# Fitting a minibinder to the loops of a CoA-binding domain

How do you grip a surface made mostly of loops? This site on a CoA-binding domain-containing protein mixes charged side chains, exposed backbone and small nonpolar patches. A binder has to cover the greasy parts while offering partners to the polar groups it shields from water.

The target sequence: MLPATAPGDNRDMSTSPHRNDDTVIRHLLTTPATWAVVGLSANTQRTAYGVSQFLRSTLGHRIIPVHPRAEEALGETGYAALADIPDGTAVEVVDLFVNSSLVGTIVDEAIAQKDRLGIQALWLQLGVVDEAAAARAAEAGLDVVMNTCPKIEYPRFRV

The starting design, a helical minibinder of 87 residues: NNMTPEEREEYYRRRLERVKERYARKFERIPDGEEIFKEFLKAFFGAGSRKKVKKVKEKYPEYRDLIDEAEEKLDDILDEYYDYVYQ

The two are predicted to dock like this:
Amino acid sequence: MLPATAPGDNRDMSTSPHRNDDTVIRHLLTTPATWAVVGLSANTQRTAYGVSQFLRSTLGHRIIPVHPRAEEALGETGYAALADIPDGTAVEVVDLFVNSSLVGTIVDEAIAQKDRLGIQALWLQLGVVDEAAAARAAEAGLDVVMNTCPKIEYPRFRV
Amino acid sequence: NNMTPEEREEYYRRRLERVKERYARKFERIPDGEEIFKEFLKAFFGAGSRKKVKKVKEKYPEYRDLIDEAEEKLDDILDEYYDYVYQ
């Protein structure tokens, strides 16, 4: 006769889905810092533009546009990649508006730039999900927020 | 859609190359055209491309329409690809 299953789950924690931490979300939204926004161009119809306006105008963050076109947006110089952001620029958050099937590459680029730019967190926007990339970022010491948006989260923390 | 991300990138790369080849031939027909086209491509694919391309058009106003045409064709391809990559 087979023994009864022990209580608890012996799954490898490395395969567990990422869970957002409300303390991290609150800190990132309520502490003004520099956010590099990957996917932000001069195209005002893209979601990245409206969310970046919110981050800047409502929450007081500085925005650095990152897009292969390296276009100026919101009055800020744009860069083609995170590696092109000049030495001495502090970037606390990298905000990713990148297709889920491609975002892992950009997460790895952010990890590579972590110490140079002072990156503390990655924010994968609503509909952007890559569990393996989130795990790599966490292992590298980054906070990760995934599959949500500052506009959705901020009302939860407002006084 | 049956394309892998690698196949999709290659599809757009080939489209960009075909446009470059077409306009390289058009530019070869004008004085110093090879150098002008190289200058345009360096500007177009460089950081801050919109401002750099504007400066190239200002430097060569007699060829502005040809540069505009090449820019538009390349922009159309890149915008389509970036609509796939970015939200």

Every structure and binding effect here is computed, not measured. A script picks the mutations and applies them to the best design so far. Residues belong to the binder unless marked as the target's.

## Helix 4 and the nearby loops

We begin with D75P/Y82H, both in helix 4. D75 forms a salt bridge and a backbone hydrogen bond with target R69, while Y82 rests against target H67, P68 and R69. Predicted binding is greatly diminished, and the variant is dropped. No reliable bound pose emerges. Proline removes a charge and may disrupt the helix, while histidine offers a smaller ring, so either could be responsible.

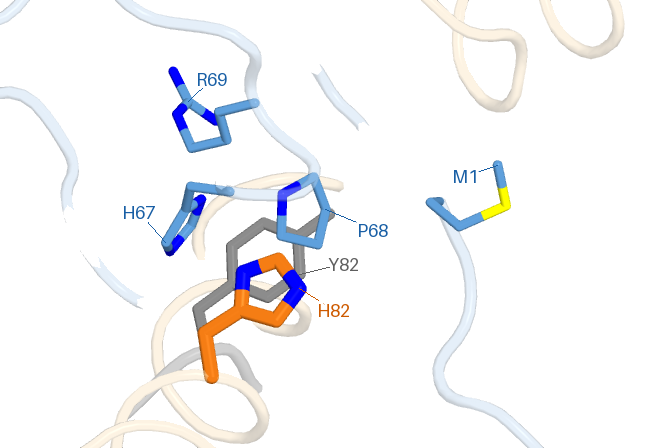
Y82H beside target H67, P68 and R69, with the old side chain gray, the new one orange and the target's residues blue. Only one of the repeated predictions is pictured each time, with dashes for its possible hydrogen bonds; the text goes by what most predictions agree on, which may be fewer bonds.

Next comes A47L/Y86H. Loop residue A47 grazes target A70, while Y86, in the tail, nestles against target G39, H67, P68 and V98 and makes a backbone hydrogen bond with target R46. In short, the prediction is much worse, and neither mutation stays. The binder cannot be placed with confidence. Histidine may fill the tyrosine's space poorly, though L47 could also interfere.

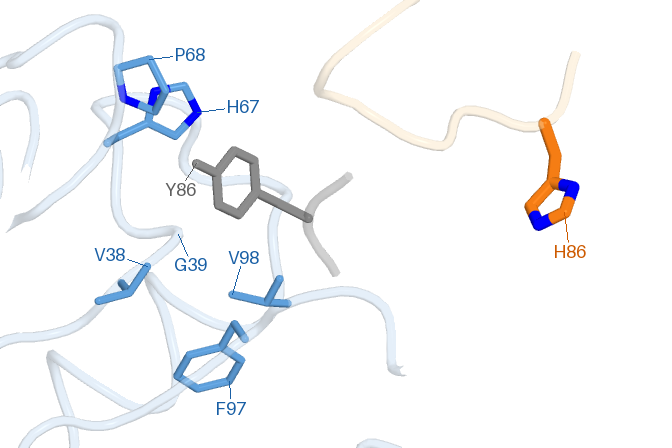
Y86H laid onto the earlier design's pose, near target G39, H67, P68 and V98.

G48D/Y84N changes a loop glycine that brushes target R69 and A70, and a helix 4 tyrosine that leans on target L102 and shares a backbone hydrogen bond with target N99. The pair is expected to make the binder far inferior to the starting design, which stands. The pose is uncertain, so a strained loop and lost nonpolar contact are only guesses.

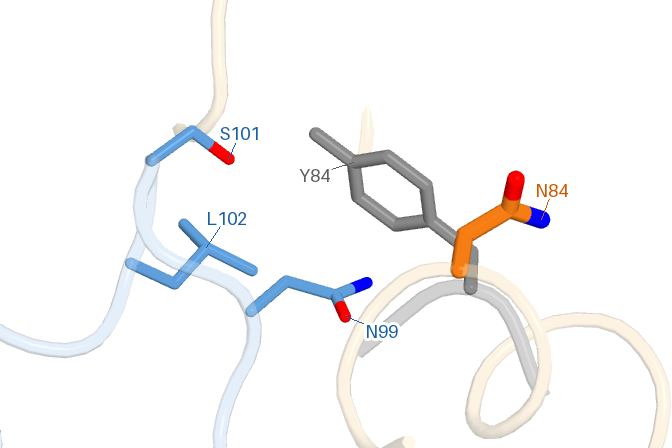
Y84N beside target N99, S101 and L102.

Here we examine E9Y/D83A. E9, in helix 1, has no steady target contact, while D83, in helix 4, forms a salt bridge with target R46. Modelled binding is essentially unaffected, so the starting design stays. Y9 meets target L2 and A4, hydrogen bonding to the former's backbone, and A83 hardly reaches target R46. Gains and losses may cancel, or both may be small.

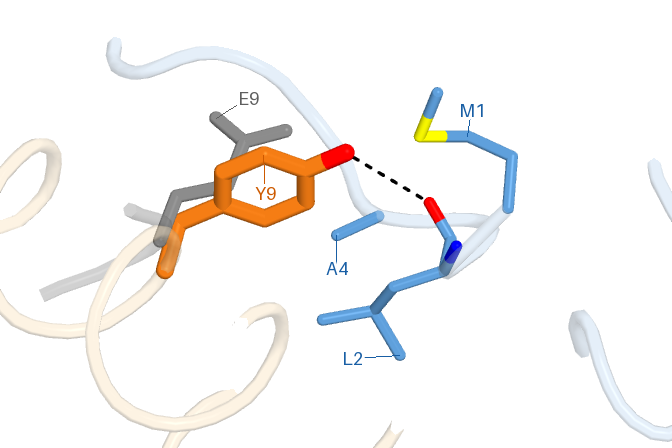
E9Y beside target M1, L2 and A4.

D79E/Y84W enlarges two helix 4 residues. D79 pairs with target R69, and Y84 contacts target N99 and L102. In a word, the prediction is better, and both mutations are carried forward. E79 keeps its salt bridge, adds a hydrogen bond to target N43, and engages target R46 through a salt bridge and a backbone hydrogen bond. W84 preserves the tyrosine's contacts. Elsewhere, G48 gains a backbone hydrogen bond with target R69 as D75 loses its own, and Q87 settles against target N99. Glutamate's longer reach is a plausible cause, but the pair does not isolate it.

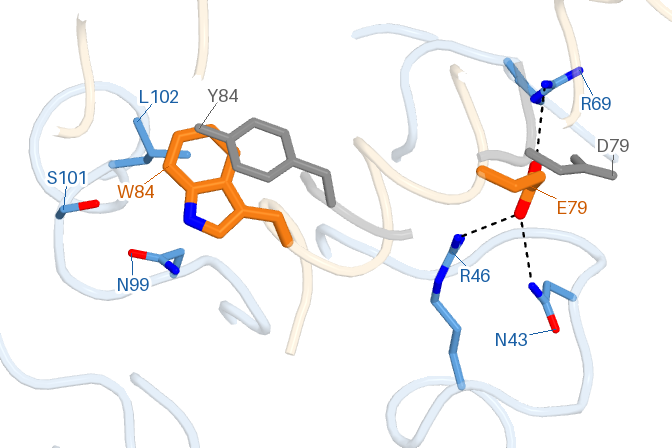
D79E/Y84W with target N43, R46, R69, N99 and L102.

L16K/W84V replaces a helix 1 leucine with no steady target contact and the tryptophan lying on target L102. The result is predicted to be inferior to the best design so far and is set aside. V84 keeps the backbone bond to target N99 but loses target L102, and the new G48 and Q87 contacts disappear. The smaller side chain may be the cost, or lysine may unsettle the binder's own fold.

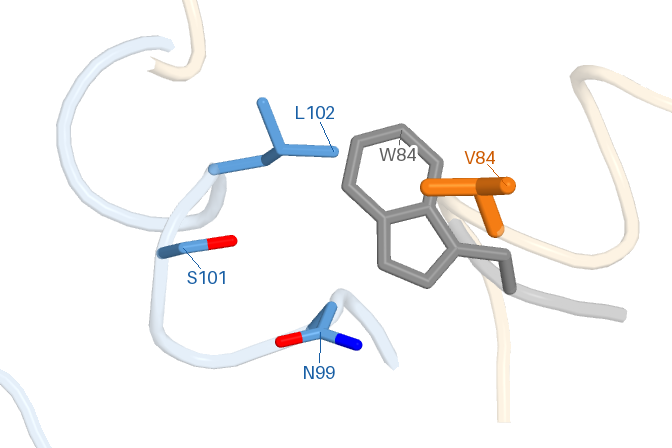
W84V beside target N99, S101 and L102.

## The tail's tip, helix 3 and the periphery

Now consider Q87W. The terminal glutamine touches target F97 and N99, bonding backbone to backbone with the former. Computed binding is diminished, so glutamine stays. W87 retains the hydrogen bond but loses the packing against both residues, suggesting that its bulky ring fits poorly here.

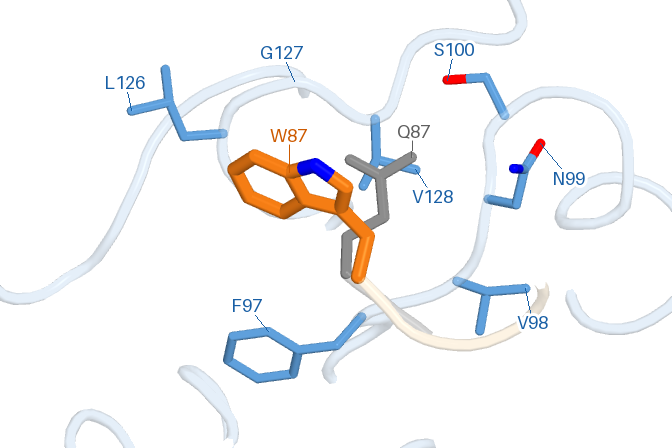
Q87W among target F97, V98, N99 and V128.

S49P sits at the start of helix 3, where serine only skims target R69. Summed up in a word, predicted binding is better, and the proline is kept. P49 lies against target R69 and E71. Its neighbour R50 trades a salt bridge with target E71 for a backbone hydrogen bond, and no longer sits close to the like charge of target R69. Proline often suits the start of a helix, and here it probably adds contact surface while steadying the backbone.

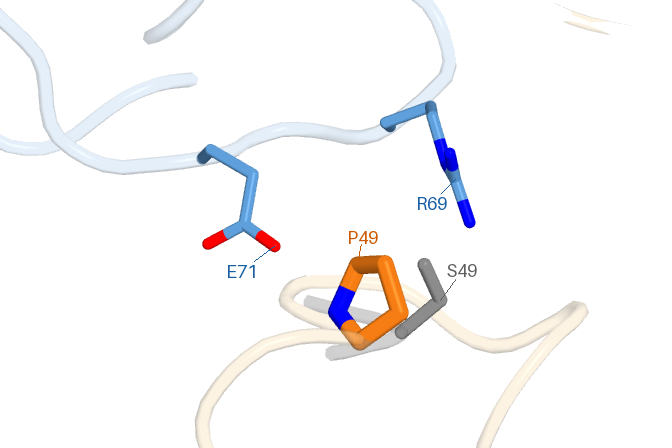
S49P beside target R69 and E71.

E9Y/E28A removes two helix 1 glutamates, neither in steady contact with the target. The variant is predicted to be superior to the best design so far and replaces it. Neither new residue holds a steady target contact, so the contacts do not explain the gain.

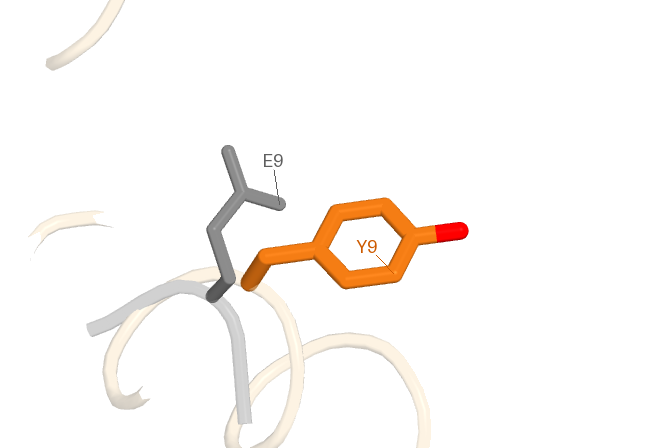
E9Y, with no target residue close enough to be drawn.

## Around the target's arginines

Here we examine P49G/Y86R. P49 rests on target R69 and E71, and Y86 now sits among target V38, G39, H67, P68 and V98. Predicted binding is sharply diminished, and the pair is discarded. There is no dependable pose to inspect. Glycine may loosen the helix start, while arginine would bring a charge into a largely nonpolar niche.

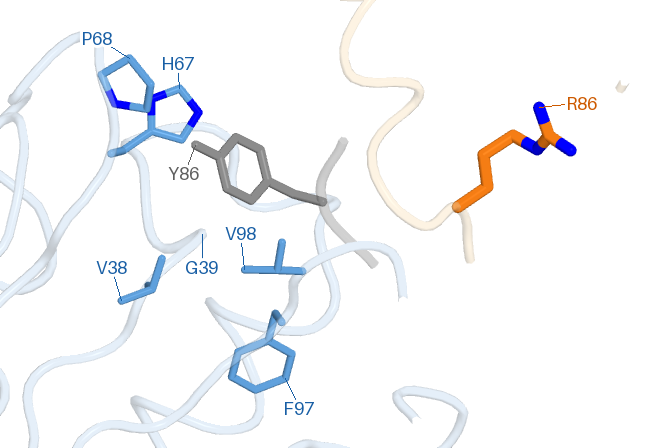
Y86R laid onto the earlier design's pose, near target V38, H67, P68 and V98.

D83E/W84T alters the aspartate paired with target R46 and the tryptophan covering target N99 and L102. In a word, the computed effect is neutral, and the best design so far stands. E83 scarcely contacts target R46, E79 lets go of it, and T84 keeps only the backbone bond to target N99. Meanwhile, L78 meets target R69, and V85 and Y86 gain backbone hydrogen bonds with target N99 and R46, respectively. These gains may compensate, so a large ring at 84 does not appear essential.

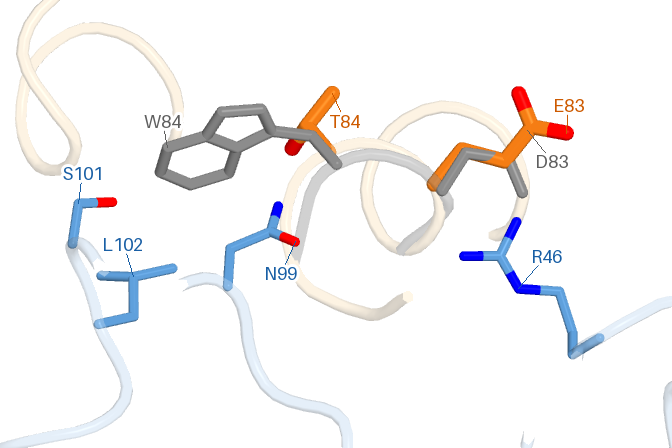
D83E/W84T with target R46, N99 and L102.

E79D, on its own, shortens the glutamate that reaches target N43, R46 and R69. It is expected to make the binder far inferior to the best design so far, so E79 stays. D79 manages only a glancing contact with target R69. Because the charge is unchanged, reach is the likely issue: aspartate could pair with that arginine in the starting design, but even there it made no bond to target N43.

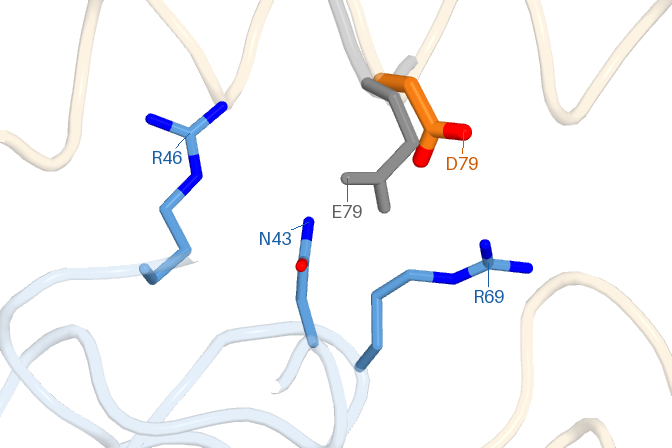
E79D beside target N43, R46 and R69.

Next we examine D83A/Q87P. D83 pairs with target R46, while Q87 bonds to the backbone of target F97 and touches target N99 and V128. Modelled binding is enhanced, and both mutations are kept. P87 gives up the hydrogen bond and tucks against target V98 and N99. A83 just grazes target R46, and E79 also loses its bonds to that arginine, which suggests they are dispensable. A compact, stiffer tail may be the benefit, though neither mutation is tested alone.

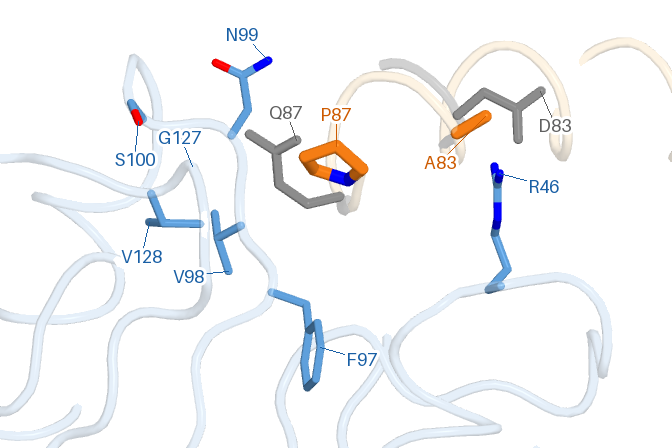
D83A/Q87P with target R46, F97, V98 and N99.

## The central loop and the tail

A47N/R50Q changes an alanine that lightly touches target R69 and A70, and an arginine that lies against target E71 with a backbone hydrogen bond. The one-word prediction is neutral, and the variant is not adopted. N47 rests on target A70, Q50 preserves the arginine's contacts, and Y86 gains a backbone bond with target R46. Position 50 seems not to need a positive charge.

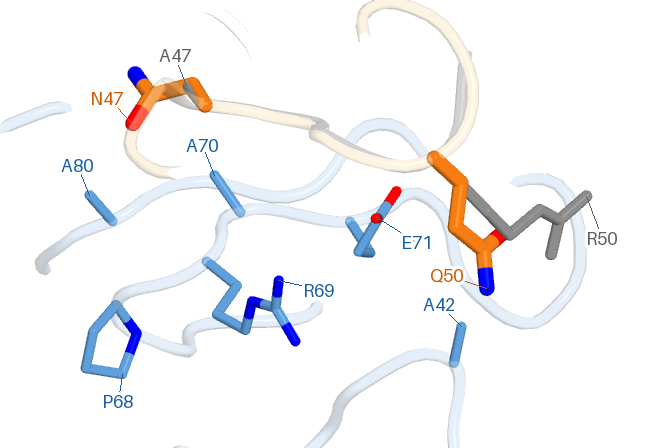
A47N/R50Q near target R69, A70 and E71.

V85T/Y86L changes neighbouring residues. V85 touches target L102 and bonds backbone to backbone with target N99, while Y86 occupies its niche by target H67 and V98. The pair is predicted to leave the binder far inferior to the best design so far and is dropped. No convincing pose results. Leucine is nonpolar but may be a poor substitute for a flat ring, and threonine would put a hydroxyl beside target L102.

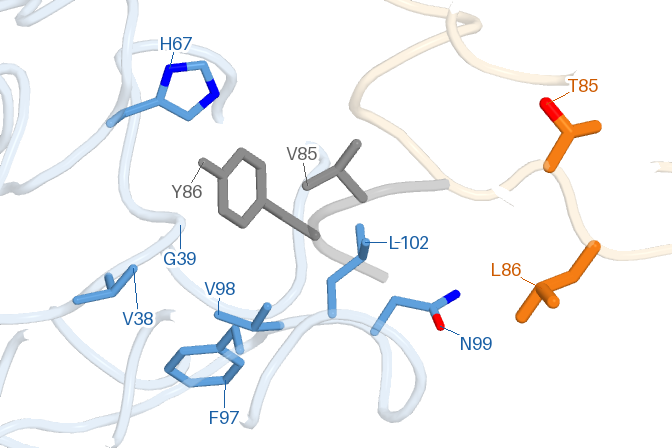
V85T/Y86L laid onto the earlier design's pose, near target H67, V98, N99 and L102.

Here we examine G48D/Y86P. G48 bonds backbone to backbone with target R69, and Y86 contacts target V38, G39, H67, P68 and V98. Computed binding is greatly diminished, and neither mutation is kept. The binder's placement is unresolved. Proline cannot span the tyrosine's space, and aspartate may distort the loop, but their effects cannot be separated.

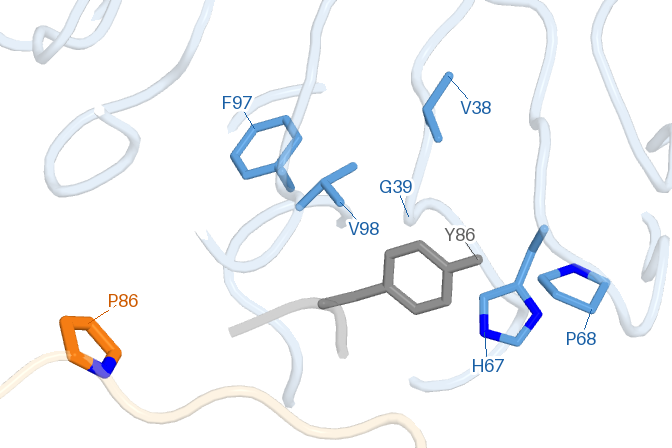
Y86P laid onto the earlier design's pose, near target V38, H67, P68 and V98.

## The whole interface

The best design overall carries E9Y/E28A/S49P/D79E/D83A/Y84W/Q87P. It is predicted to bind far better than the start, with a confidently modelled interface.

Its sequence: NNMTPEERYEYYRRRLERVKERYARKFARIPDGEEIFKEFLKAFFGAGPRKKVKKVKEKYPEYRDLIDEAEEKLDDILEEYYAWVYP

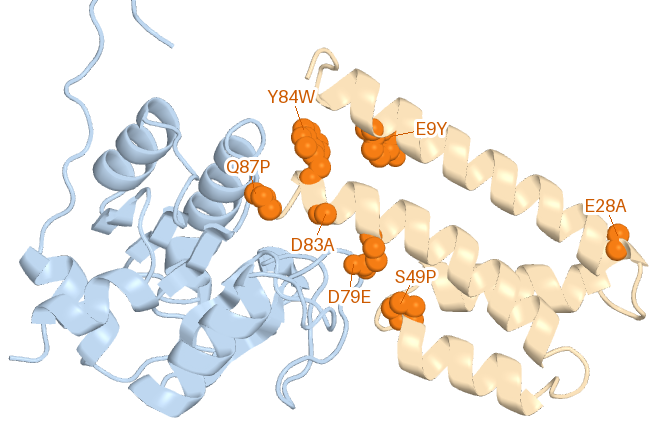
The final complex, with the target pale blue, the binder pale orange and side chains that differ from the start as orange spheres.

The predictions favor a binder that surrounds target R69, with acids at 75 and 79 for its charge, F44 and Y82 alongside it, and G48 bonding to its backbone. The clearest preferences, each tested alone, are glutamate over aspartate at 79, where it also reaches target N43, and proline over serine at 49. Nearby, K51 pairs with target E72.

Toward the tail, they favor tyrosine at 86, valine at 85 against target L102, and a compact residue such as proline at 87 rather than tryptophan. Positions 50, 83 and 84 look more tolerant, and salt bridges to target R46 appear optional. The predictions argue against replacing Y86, putting aspartate at 48, or disturbing D75 and Y82 together. Every such variant is computed to bind far worse, although each carries paired mutations that may share the blame.